Engineer: A glutamine on our target, xylose isomerase from Salinarchaeum, meets both aromatic rings and hydrogen bonds from a 77-residue minibinder.

The target sequence is: MARTAIQLYTLREVDSSLDDLLEMVAAAGFDAVEFAGRETKYEPDEVVDMLARNGLEVAGAHVGIEDLEDDPDGLAERYEAMDCTNLICPGMDPRHFESQEGVATAAGRLEVVADALEDTDCTLHYHTHTQEFQQIEGGLAFEGFLAATDVSIELDVGHTLRAGEDPADWLRRLEGRAELVHFADVDVESDESVPLGEGDVDLAACAEAAAEIGADWYVYEYEGADPLTTIDDAAQKLMNLT

The starting binder is: MNIEKILERIVEFYGNSEGGLEVLASVVLRLAKRHAGDDPEAQAKFLELFVRVLAEYLEKKDEDDDDDDDLDDDAFH

Predicted structure:
Amino acid sequence: MARTAIQLYTLREVDSSLDDLLEMVAAAGFDAVEFAGRETKYEPDEVVDMLARNGLEVAGAHVGIEDLEDDPDGLAERYEAMDCTNLICPGMDPRHFESQEGVATAAGRLEVVADALEDTDCTLHYHTHTQEFQQIEGGLAFEGFLAATDVSIELDVGHTLRAGEDPADWLRRLEGRAELVHFADVDVESDESVPLGEGDVDLAACAEAAAEIGADWYVYEYEGADPLTTIDDAAQKLMNLT
Amino acid sequence: MNIEKILERIVEFYGNSEGGLEVLASVVLRLAKRHAGDDPEAQAKFLELFVRVLAEYLEKKDEDDDDDDDLDDDAFH
């Protein structure tokens, strides 16, 4: 049975300490967090203590491609100390996805990082937006990307829908390489991030597909206003979808 | 997914574009190294599979292109 997490980018504008945010997330009912950079300001032991006090696990961490390329072994050592073994590239420059050469270059950059992580406990993942679904020579850029690398995918169901694609279909196509799924809802007409259940994503169909492929983590992300008002309902909705 | 199917997807996506052959070669060589490591015999078997998959793709592409030319053998409606 999948577990629930919140991507802490959701709370990026909240003026509170990491410890206070973790307390709020735990009170909302999430099983875990996905890091988005606040953790880098603390020693790993401090973060471990905060997680333990709040009964939270770590689903993964978003880490930019340049940081991943700079010192993958150092990142692995740091995140392993916090029991975080999923390192997720949150996206790459959209220009990569405008040509076959760009797609192959992006895939190659990720494969170098994945190779460096091979002897560690960490696994590299790539998180999708809309640019990956551009039509290029040969098909969708994402099809070329998936052909050129074995890196696992954190599919964002909201961004996939924004790209004009069916996220449940894509989840099924990612069987064997999608351990984390971002459950983010969108209003397609306004192109806005909205709280879970208020948009156009068929959350039940996405959850059915995620369960069929055995995804480990359902991760909430919301990019709109007043995010703290959304997290209690989001935690409950994700738990009911598992 | 088995290696042959992975190679079929790579060849199908990259194998028929202006710059695609250079891209194809780079992807396949990287995959050969990941799959076979430094074992020359395993690398050779991997590359043999690639060549076969590529040849089948090119042969199928040739057949599709030629069909239109063969339609008129004649006037025999």
């Amino acid at each position: 049975m999948a577990r629930t997490a919140i991507q802490l980018y959701t709370l990026r504008e909240v003026d509170s300490s990491l410890d206070d945010l973790l307390e709020m997330v735990a009170a909302a009912g999430f099983d875990a967090v996905e890091f988005a950079g606040r953790e880098t300001k603390y020693e790993p032991d401090e973060v471990v203590d905060m997680l333990a006090r709040n009964g939270l696990e770590v689903a993964g961490a978003h880490v930019g491609i340049e940081d991943l390329e700079d010192d993958p072994d150092g990142l692995a050592e740091r995140y392993e100390a916090m029991d975080c073994t999923n390192l997720i590239c949150p996206g790459m420059d959209p220009r990569h996805f405008e040509s076959q050469e760009g797609v192959a270059t992006a895939a190659g950059r990720l494969e170098v990082v994945a190779d460096a992580l091979e002897d560690t406990d960490c696994t590299l993942h790539y998180h999708t937006h809309t640019q990956e679904f551009q039509q290029i020579e040969g098909g969708l850029a994402f099809e070329g990307f998936l052909a050129a690398t074995d890196v696992s995918i954190e599919l964002d169901v909201g961004h996939t829908l924004r790209a004009g694609e069916d996220p449940a279909d894509w989840l099924r196509r990612l069987e064997g390489r999608a351990e984390l799924v971002h459950f983010a809802d969108v209003d397609v007409e306004s192109d806005e991030s909205v709280p879970l259940g208020e948009g156009d994503v068929d959350l039940a169909a996405c959850a059915e597909a995620a369960a069929e492929i055995g995804a480990d983590w359902y991760v909430y992300e919301y990019e709109g206003a007043d995010p703290l008002t959304t997290i209690d309902d989001a935690a409950q909705k994700l738990m009911n979808l598992t | 997914m088995n290696i042959e199917k992975i190679l079929e997807r790579i060849v199908e996506f990259y194998g028929n574009s202006e710059g695609g052959l250079e891209v194809l070669a780079s992807v396949v060589l990287r995959l050969a190294k990941r799959h076979a490591g430094d074992d020359p015999e395993a690398q050779a078997k991997f590359l043999e599979l690639f060549v076969r998959v590529l040849a089948e793709y090119l042969e199928k592409k040739d057949e599709d292109d030629d069909d239109d030319d063969d339609l008129d053998d004649d006037a025999f409606h």

Analyst: Every structure and binding outcome here is computed, and none is measured.

Engineer: Binder F13, in helix 1, lies against target Q100, I136, G138, G139, L140, E143 and G144, and its backbone hydrogen-bonds to Q100. Would F13L be expected to raise or lower binding?

Analyst: Lower it greatly, most likely. The mutant cannot be placed reliably on the target. Leucine probably cannot cover this glycine-rich surface as a broad, flat ring does.

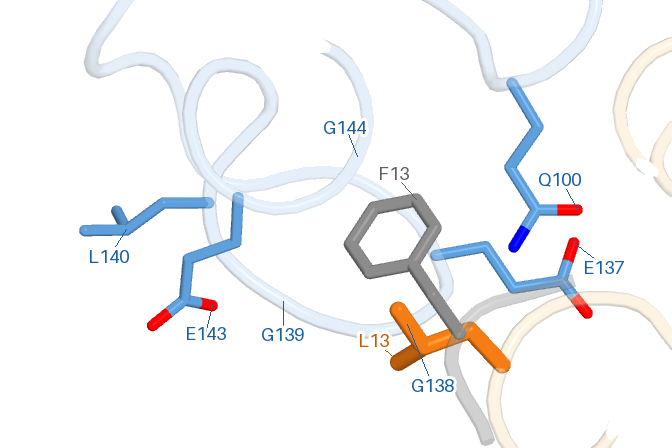
F13L laid onto the earlier pose near target Q100, G138, L140 and G144, with the old side chain gray, the new one orange and target residues blue. Dashes in these pictures mark polar contacts in a single prediction; the text goes by what most predictions agree on, which may be fewer bonds.

Engineer: Neighboring binder Y14 touches target Q100 and G144 and hydrogen-bonds to the G144 backbone. With F13S+Y14R, would binding remain the same?

Analyst: No, it is predicted to fall sharply, with no dependable pose. Losing both rings plausibly strips away much of the packing, though the blame cannot be divided between the substitutions.

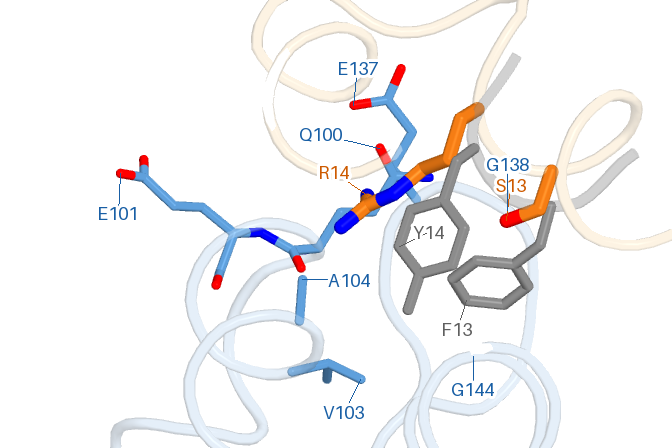
F13S+Y14R laid onto the earlier pose near target Q100, E137, G138 and G144.

Engineer: Binder R9 sits in helix 1, near the like charge of target R177. Would you call R9H a stronger or weaker binder?

Analyst: Weaker, by prediction. Easing repulsion might seem helpful, but the mutant's placement is uncertain, and the contacts do not explain the loss.

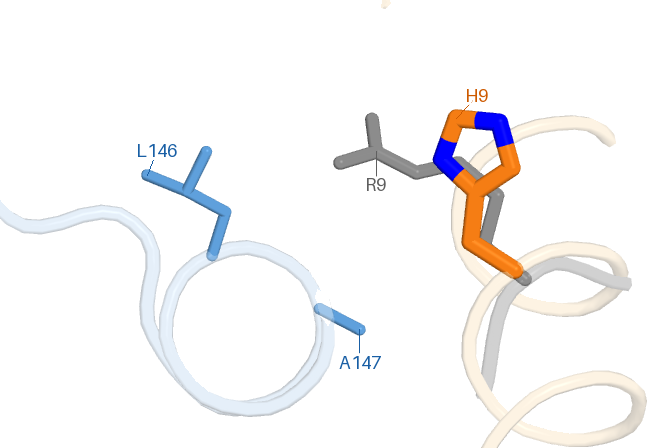
R9H near target L146 and A147.

Engineer: Y14F+Q43V removes the hydroxyl from binder Y14, beside target G144, and changes a helix 3 residue with no stable target contact. Any binding benefit?

Analyst: No predicted benefit or harm, so the starting design stays. F14 loses the hydrogen bond, still touches target Q100 and G144, and adds A148. Extra nonpolar packing may offset the lost bond. V43 stays off the interface.

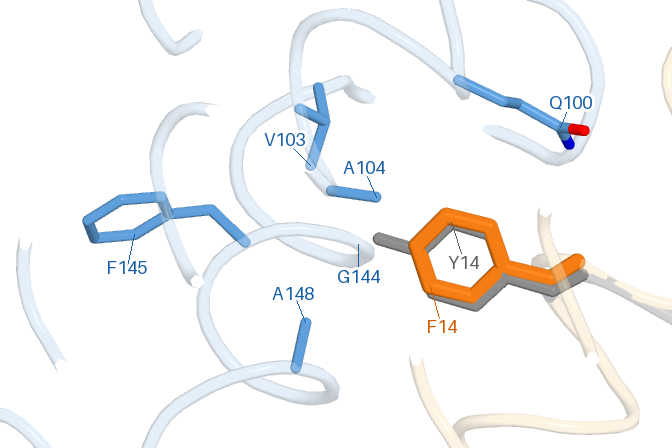
Y14F near target Q100, G144 and A148.

Engineer: Binder S17, in the loop after helix 1, hydrogen-bonds to target Q100 and rests against E137. Does binding get worse or better with S17Q?

Analyst: Much worse, the prediction says, and no trustworthy pose emerges. Glutamine can also form hydrogen bonds, but it may be too long for the space serine occupies.

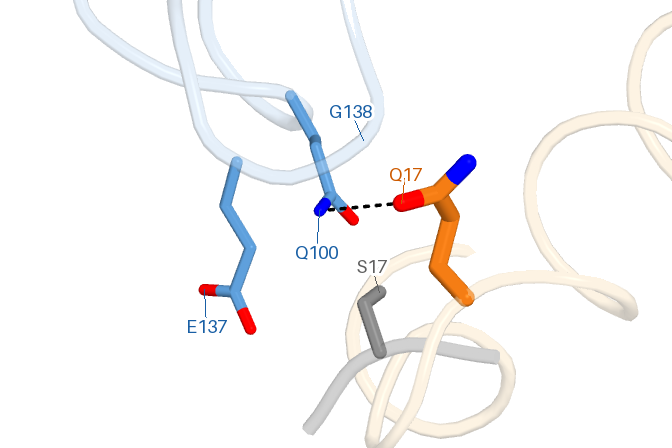
S17Q near target Q100, E137 and G138.

Engineer: Binder I6, in helix 1, has no lasting contact with the target. Following I6Q, how does the binder compare with the starting design?

Analyst: It is predicted to bind far better and becomes the best design so far. Q6 hydrogen-bonds to target D150 and the backbone of A147. Its amide seems to reach polar partners that isoleucine's hydrocarbon side chain cannot use.

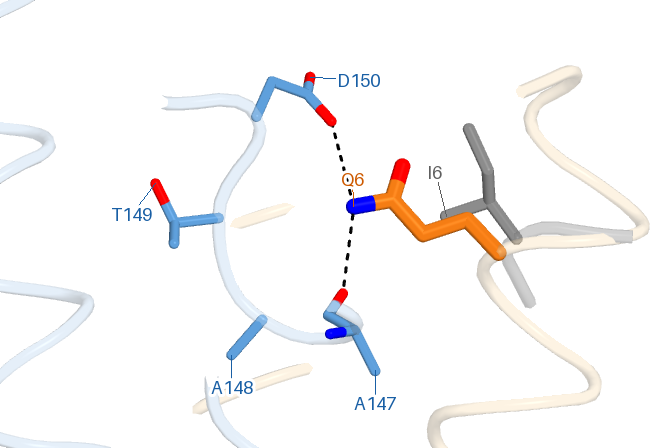
I6Q near target A147, A148, T149 and D150.

Engineer: With Q6 in place, binder S17 only grazes target Q100 and E137. Should S17A raise or lower binding?

Analyst: The prediction lowers it steeply and leaves the pose unresolved. Since both a larger and a smaller residue fare badly, serine may offer a particular combination of small size and a hydroxyl, either for bonding to Q100 or for shaping the loop.

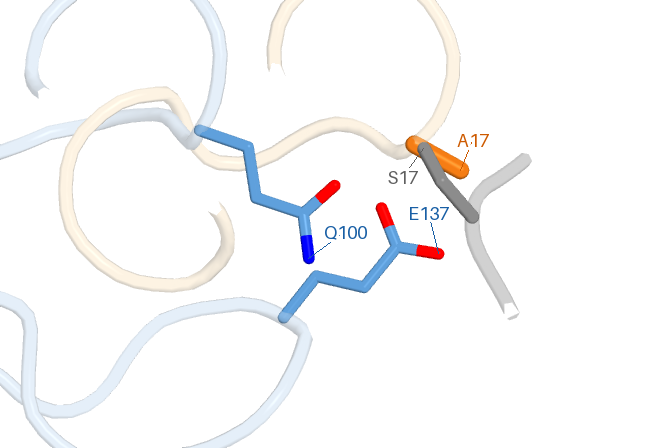
S17A laid onto the earlier pose near target Q100 and E137.

Engineer: Binder Y14 still bonds to the target's G144 backbone, while H35, in helix 2, has no steady partner. If Y14F+H35R were the only difference from the best design so far, would binding stay the same?

Analyst: No, it is expected to increase, and both substitutions carry forward. R35 forms a salt bridge with target D150, and F14 again trades its hydrogen bond for contact with A148. Binder V27 gains target A104, while binder F13 loses E143. The salt bridge is a plausible cause, given the earlier neutral mutant containing Y14F, but H35R is never tested alone.

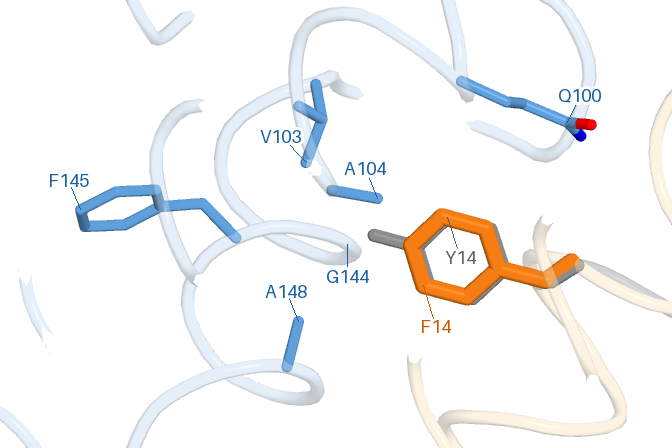
Y14F beside target Q100, A104, G144 and A148.

Engineer: Binder R9 now just brushes target A147. Would R9H make this design stronger or weaker?

Analyst: Weaker again, as modelled. H9 brushes A147 too, so the contacts offer no explanation. Arginine favors a helix more than histidine does, which might matter here.

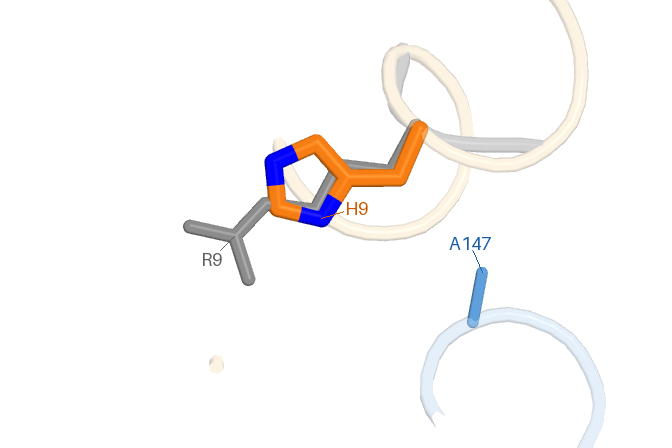
R9H beside target A147.

Engineer: Binder D72 lies in the acidic tail, with no regular target contact. Any benefit from D72K?

Analyst: None predicted, and no harm, so it is not kept. K72 finds no partner either, suggesting that the charge here matters little to the interface.

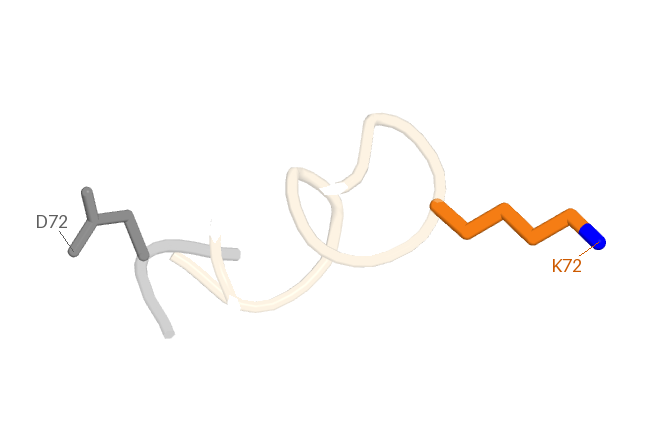
D72K, with the old binder laid onto the new pose and no target residue close enough to draw.

Engineer: Binder I10, in helix 1, rests on target A147. Is binding worse or better with I10L?

Analyst: Worse, by prediction. L10 touches both A147 and A148, and binder F13 regains target E143, but binder F14 loses A148. Moving the side chain's branch point may disturb the neighboring ring's fit.

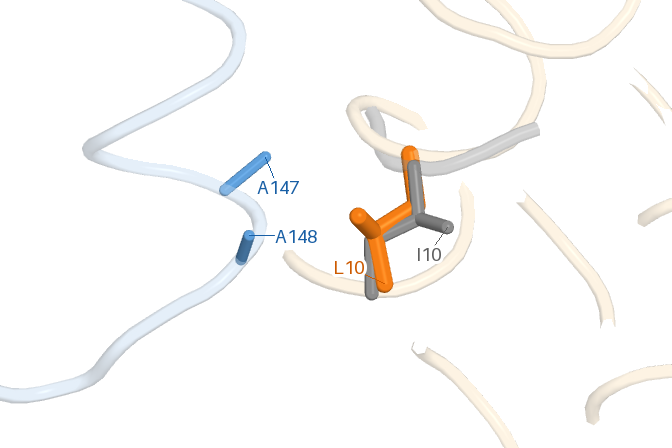
I10L near target A147 and A148.

Engineer: Binder M1, at the chain's start, skims target L146. After M1S+D72K, which also repeats the tail substitution, how does binding compare?

Analyst: It is computed to be worse than in the best design so far. Neither new residue holds a target contact. Because D72K alone is neutral, M1S is the likelier cause, perhaps through losing a light hydrophobic contact.

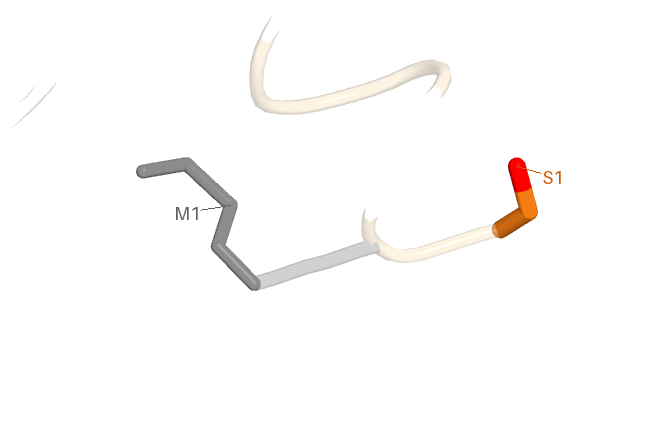
M1S, with the old binder laid onto the new pose and no target residue within drawing range.

Engineer: I10L+D68N changes the binder's isoleucine on target A147 and a tail aspartate with no steady contact. Would you expect it to raise or lower binding?

Analyst: Lower it, most likely, on these predictions. L10 adds target A148 and binder F13 regains E143, but binder F14 loses both G144 and A148. N68 stays unengaged. The resemblance to I10L alone points to the leucine.

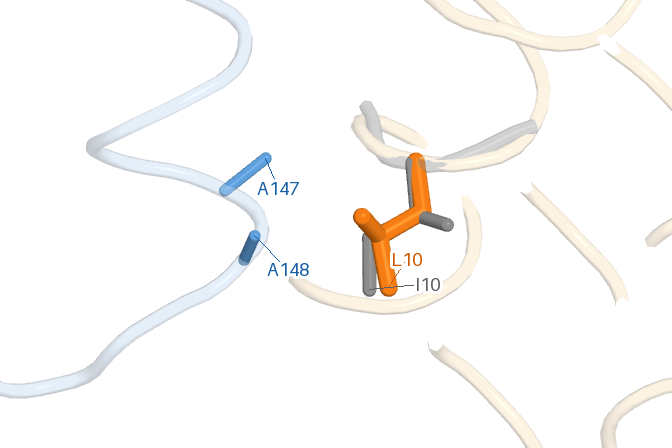
I10L beside target A147 and A148.

Engineer: Binder N2, just before helix 1, holds no target contact. Would binding remain the same with only N2S?

Analyst: Yes, it is predicted to stay about the same, and N2 is retained. S2 is equally unengaged, so exchanging these small polar residues probably leaves the interface alone.

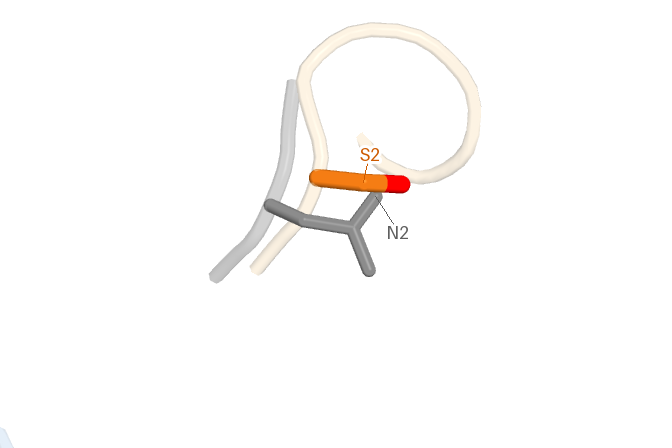
N2S, with no target residue near enough to show.

Engineer: Binder V27, in helix 2, nestles against target A104 and A148, while R52, in helix 3, has no stable target partner. Is V27I+R52E stronger or weaker?

Analyst: Weaker, as computed. I27 touches the same alanines, and E52 makes no steady contact. Binder F13 regains target E143, but binder R34 loses a salt bridge to D150. Extra bulk might shift helix 2, or the charge reversal might disfavor this acidic site. The pair does not separate those possibilities.

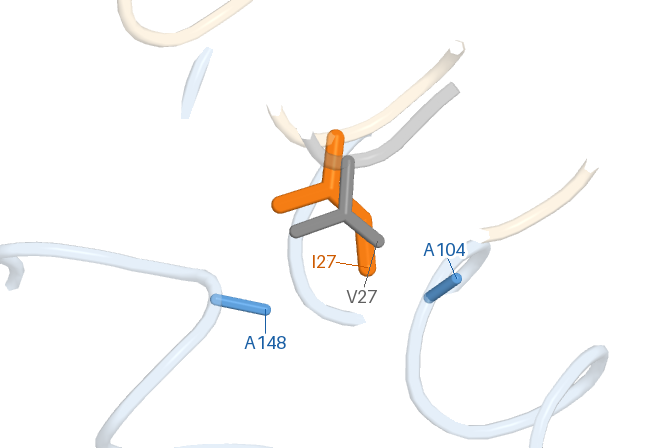
V27I near target A104 and A148.

Engineer: Binder E12, in helix 1, makes no persistent target contact. Does E12A bring any benefit?

Analyst: No benefit and no harm are predicted, so it is not adopted. A12 only grazes target G138, probably too lightly to matter.

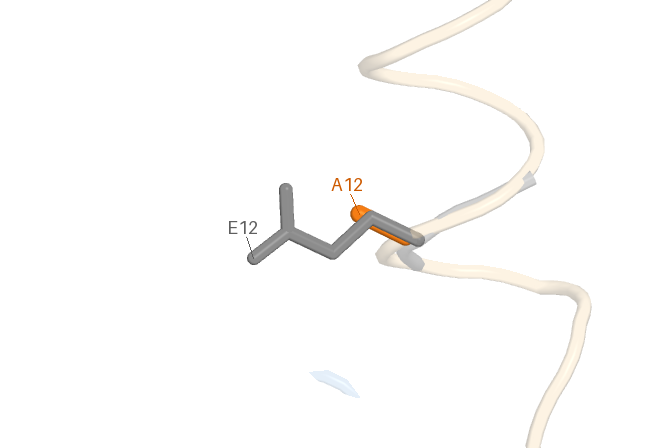
E12A, with no target residue close enough to draw.

Engineer: I10L+D65N alters the binder's contact with target A147 again, along with a helix 3 aspartate outside the interface. Does binding get worse or better?

Analyst: Worse, in the prediction. Once more L10 gains target A148 as binder F14 loses it, and binder F13 picks up E143. N65 has no steady partner. The recurring pattern suggests that leucine competes with the ring for A148.

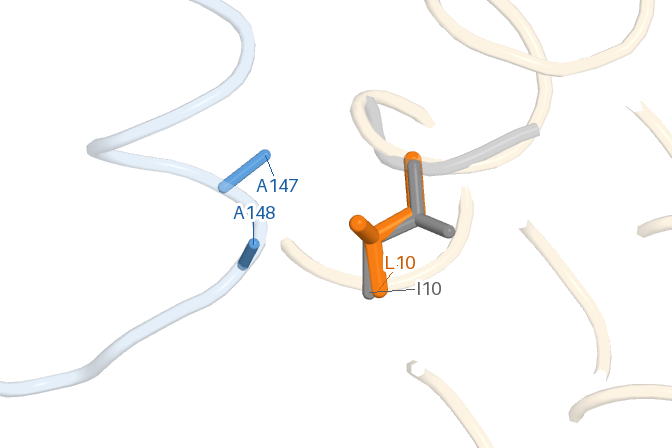
I10L with target A147 and A148.

Engineer: Neither binder E12 nor E48, in helix 3, steadily touches the target. Following E12A+E48A, how does the mutant compare with the best design so far?

Analyst: It is expected to bind comparably and is not carried forward. Neither alanine engages the target, so these charges appear dispensable to the modelled interface.

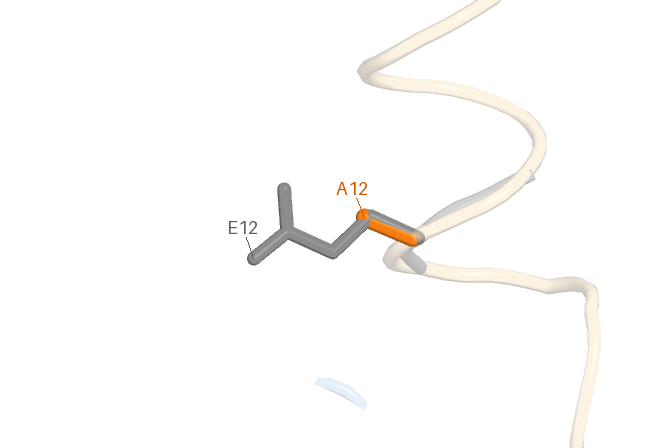
E12A, with no target residue within drawing range.

Engineer: Which design is best overall?

Analyst: I6Q+Y14F+H35R, which has a confidently modelled interface and is predicted to bind far better than the start.

Its sequence is: MNIEKQLERIVEFFGNSEGGLEVLASVVLRLAKRRAGDDPEAQAKFLELFVRVLAEYLEKKDEDDDDDDDLDDDAFH

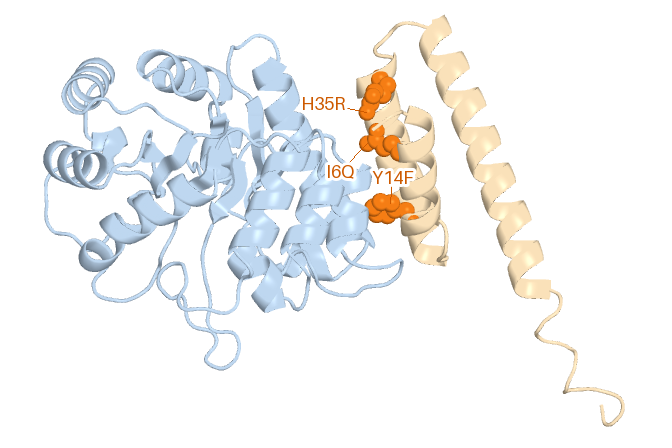
The final complex, with the target pale blue, the binder pale orange and the side chains of I6Q+Y14F+H35R as orange spheres.

Engineer: What does this target want from a binder?

Analyst: The predictions favor aromatic rings over the target's Q100 and nearby glycines: phenylalanine at binder position 13, and phenylalanine or tyrosine at 14. They also favor serine at 17, within reach of Q100. Binder I10 and V27 supply compact, branched side chains for the target's alanines, A104, A147 and A148, while binder V23 and R30 rest on target E101 and G108.

Beside that packing, the favored design matches the target's polar groups. Binder Q6 bonds to the A147 backbone and D150, R34 pairs with E111 and D150, and R35 also pairs with D150.

The predictions argue against losing the ring at binder position 13, putting alanine or glutamine at 17, leucine at 10 or histidine at 9, and making V27I+R52E. Keeping M1 is probably wise too. The substitutions tried at binder positions 2, 12, 43, 48 and 72 suggest room for variation there, with no expected gain in binding.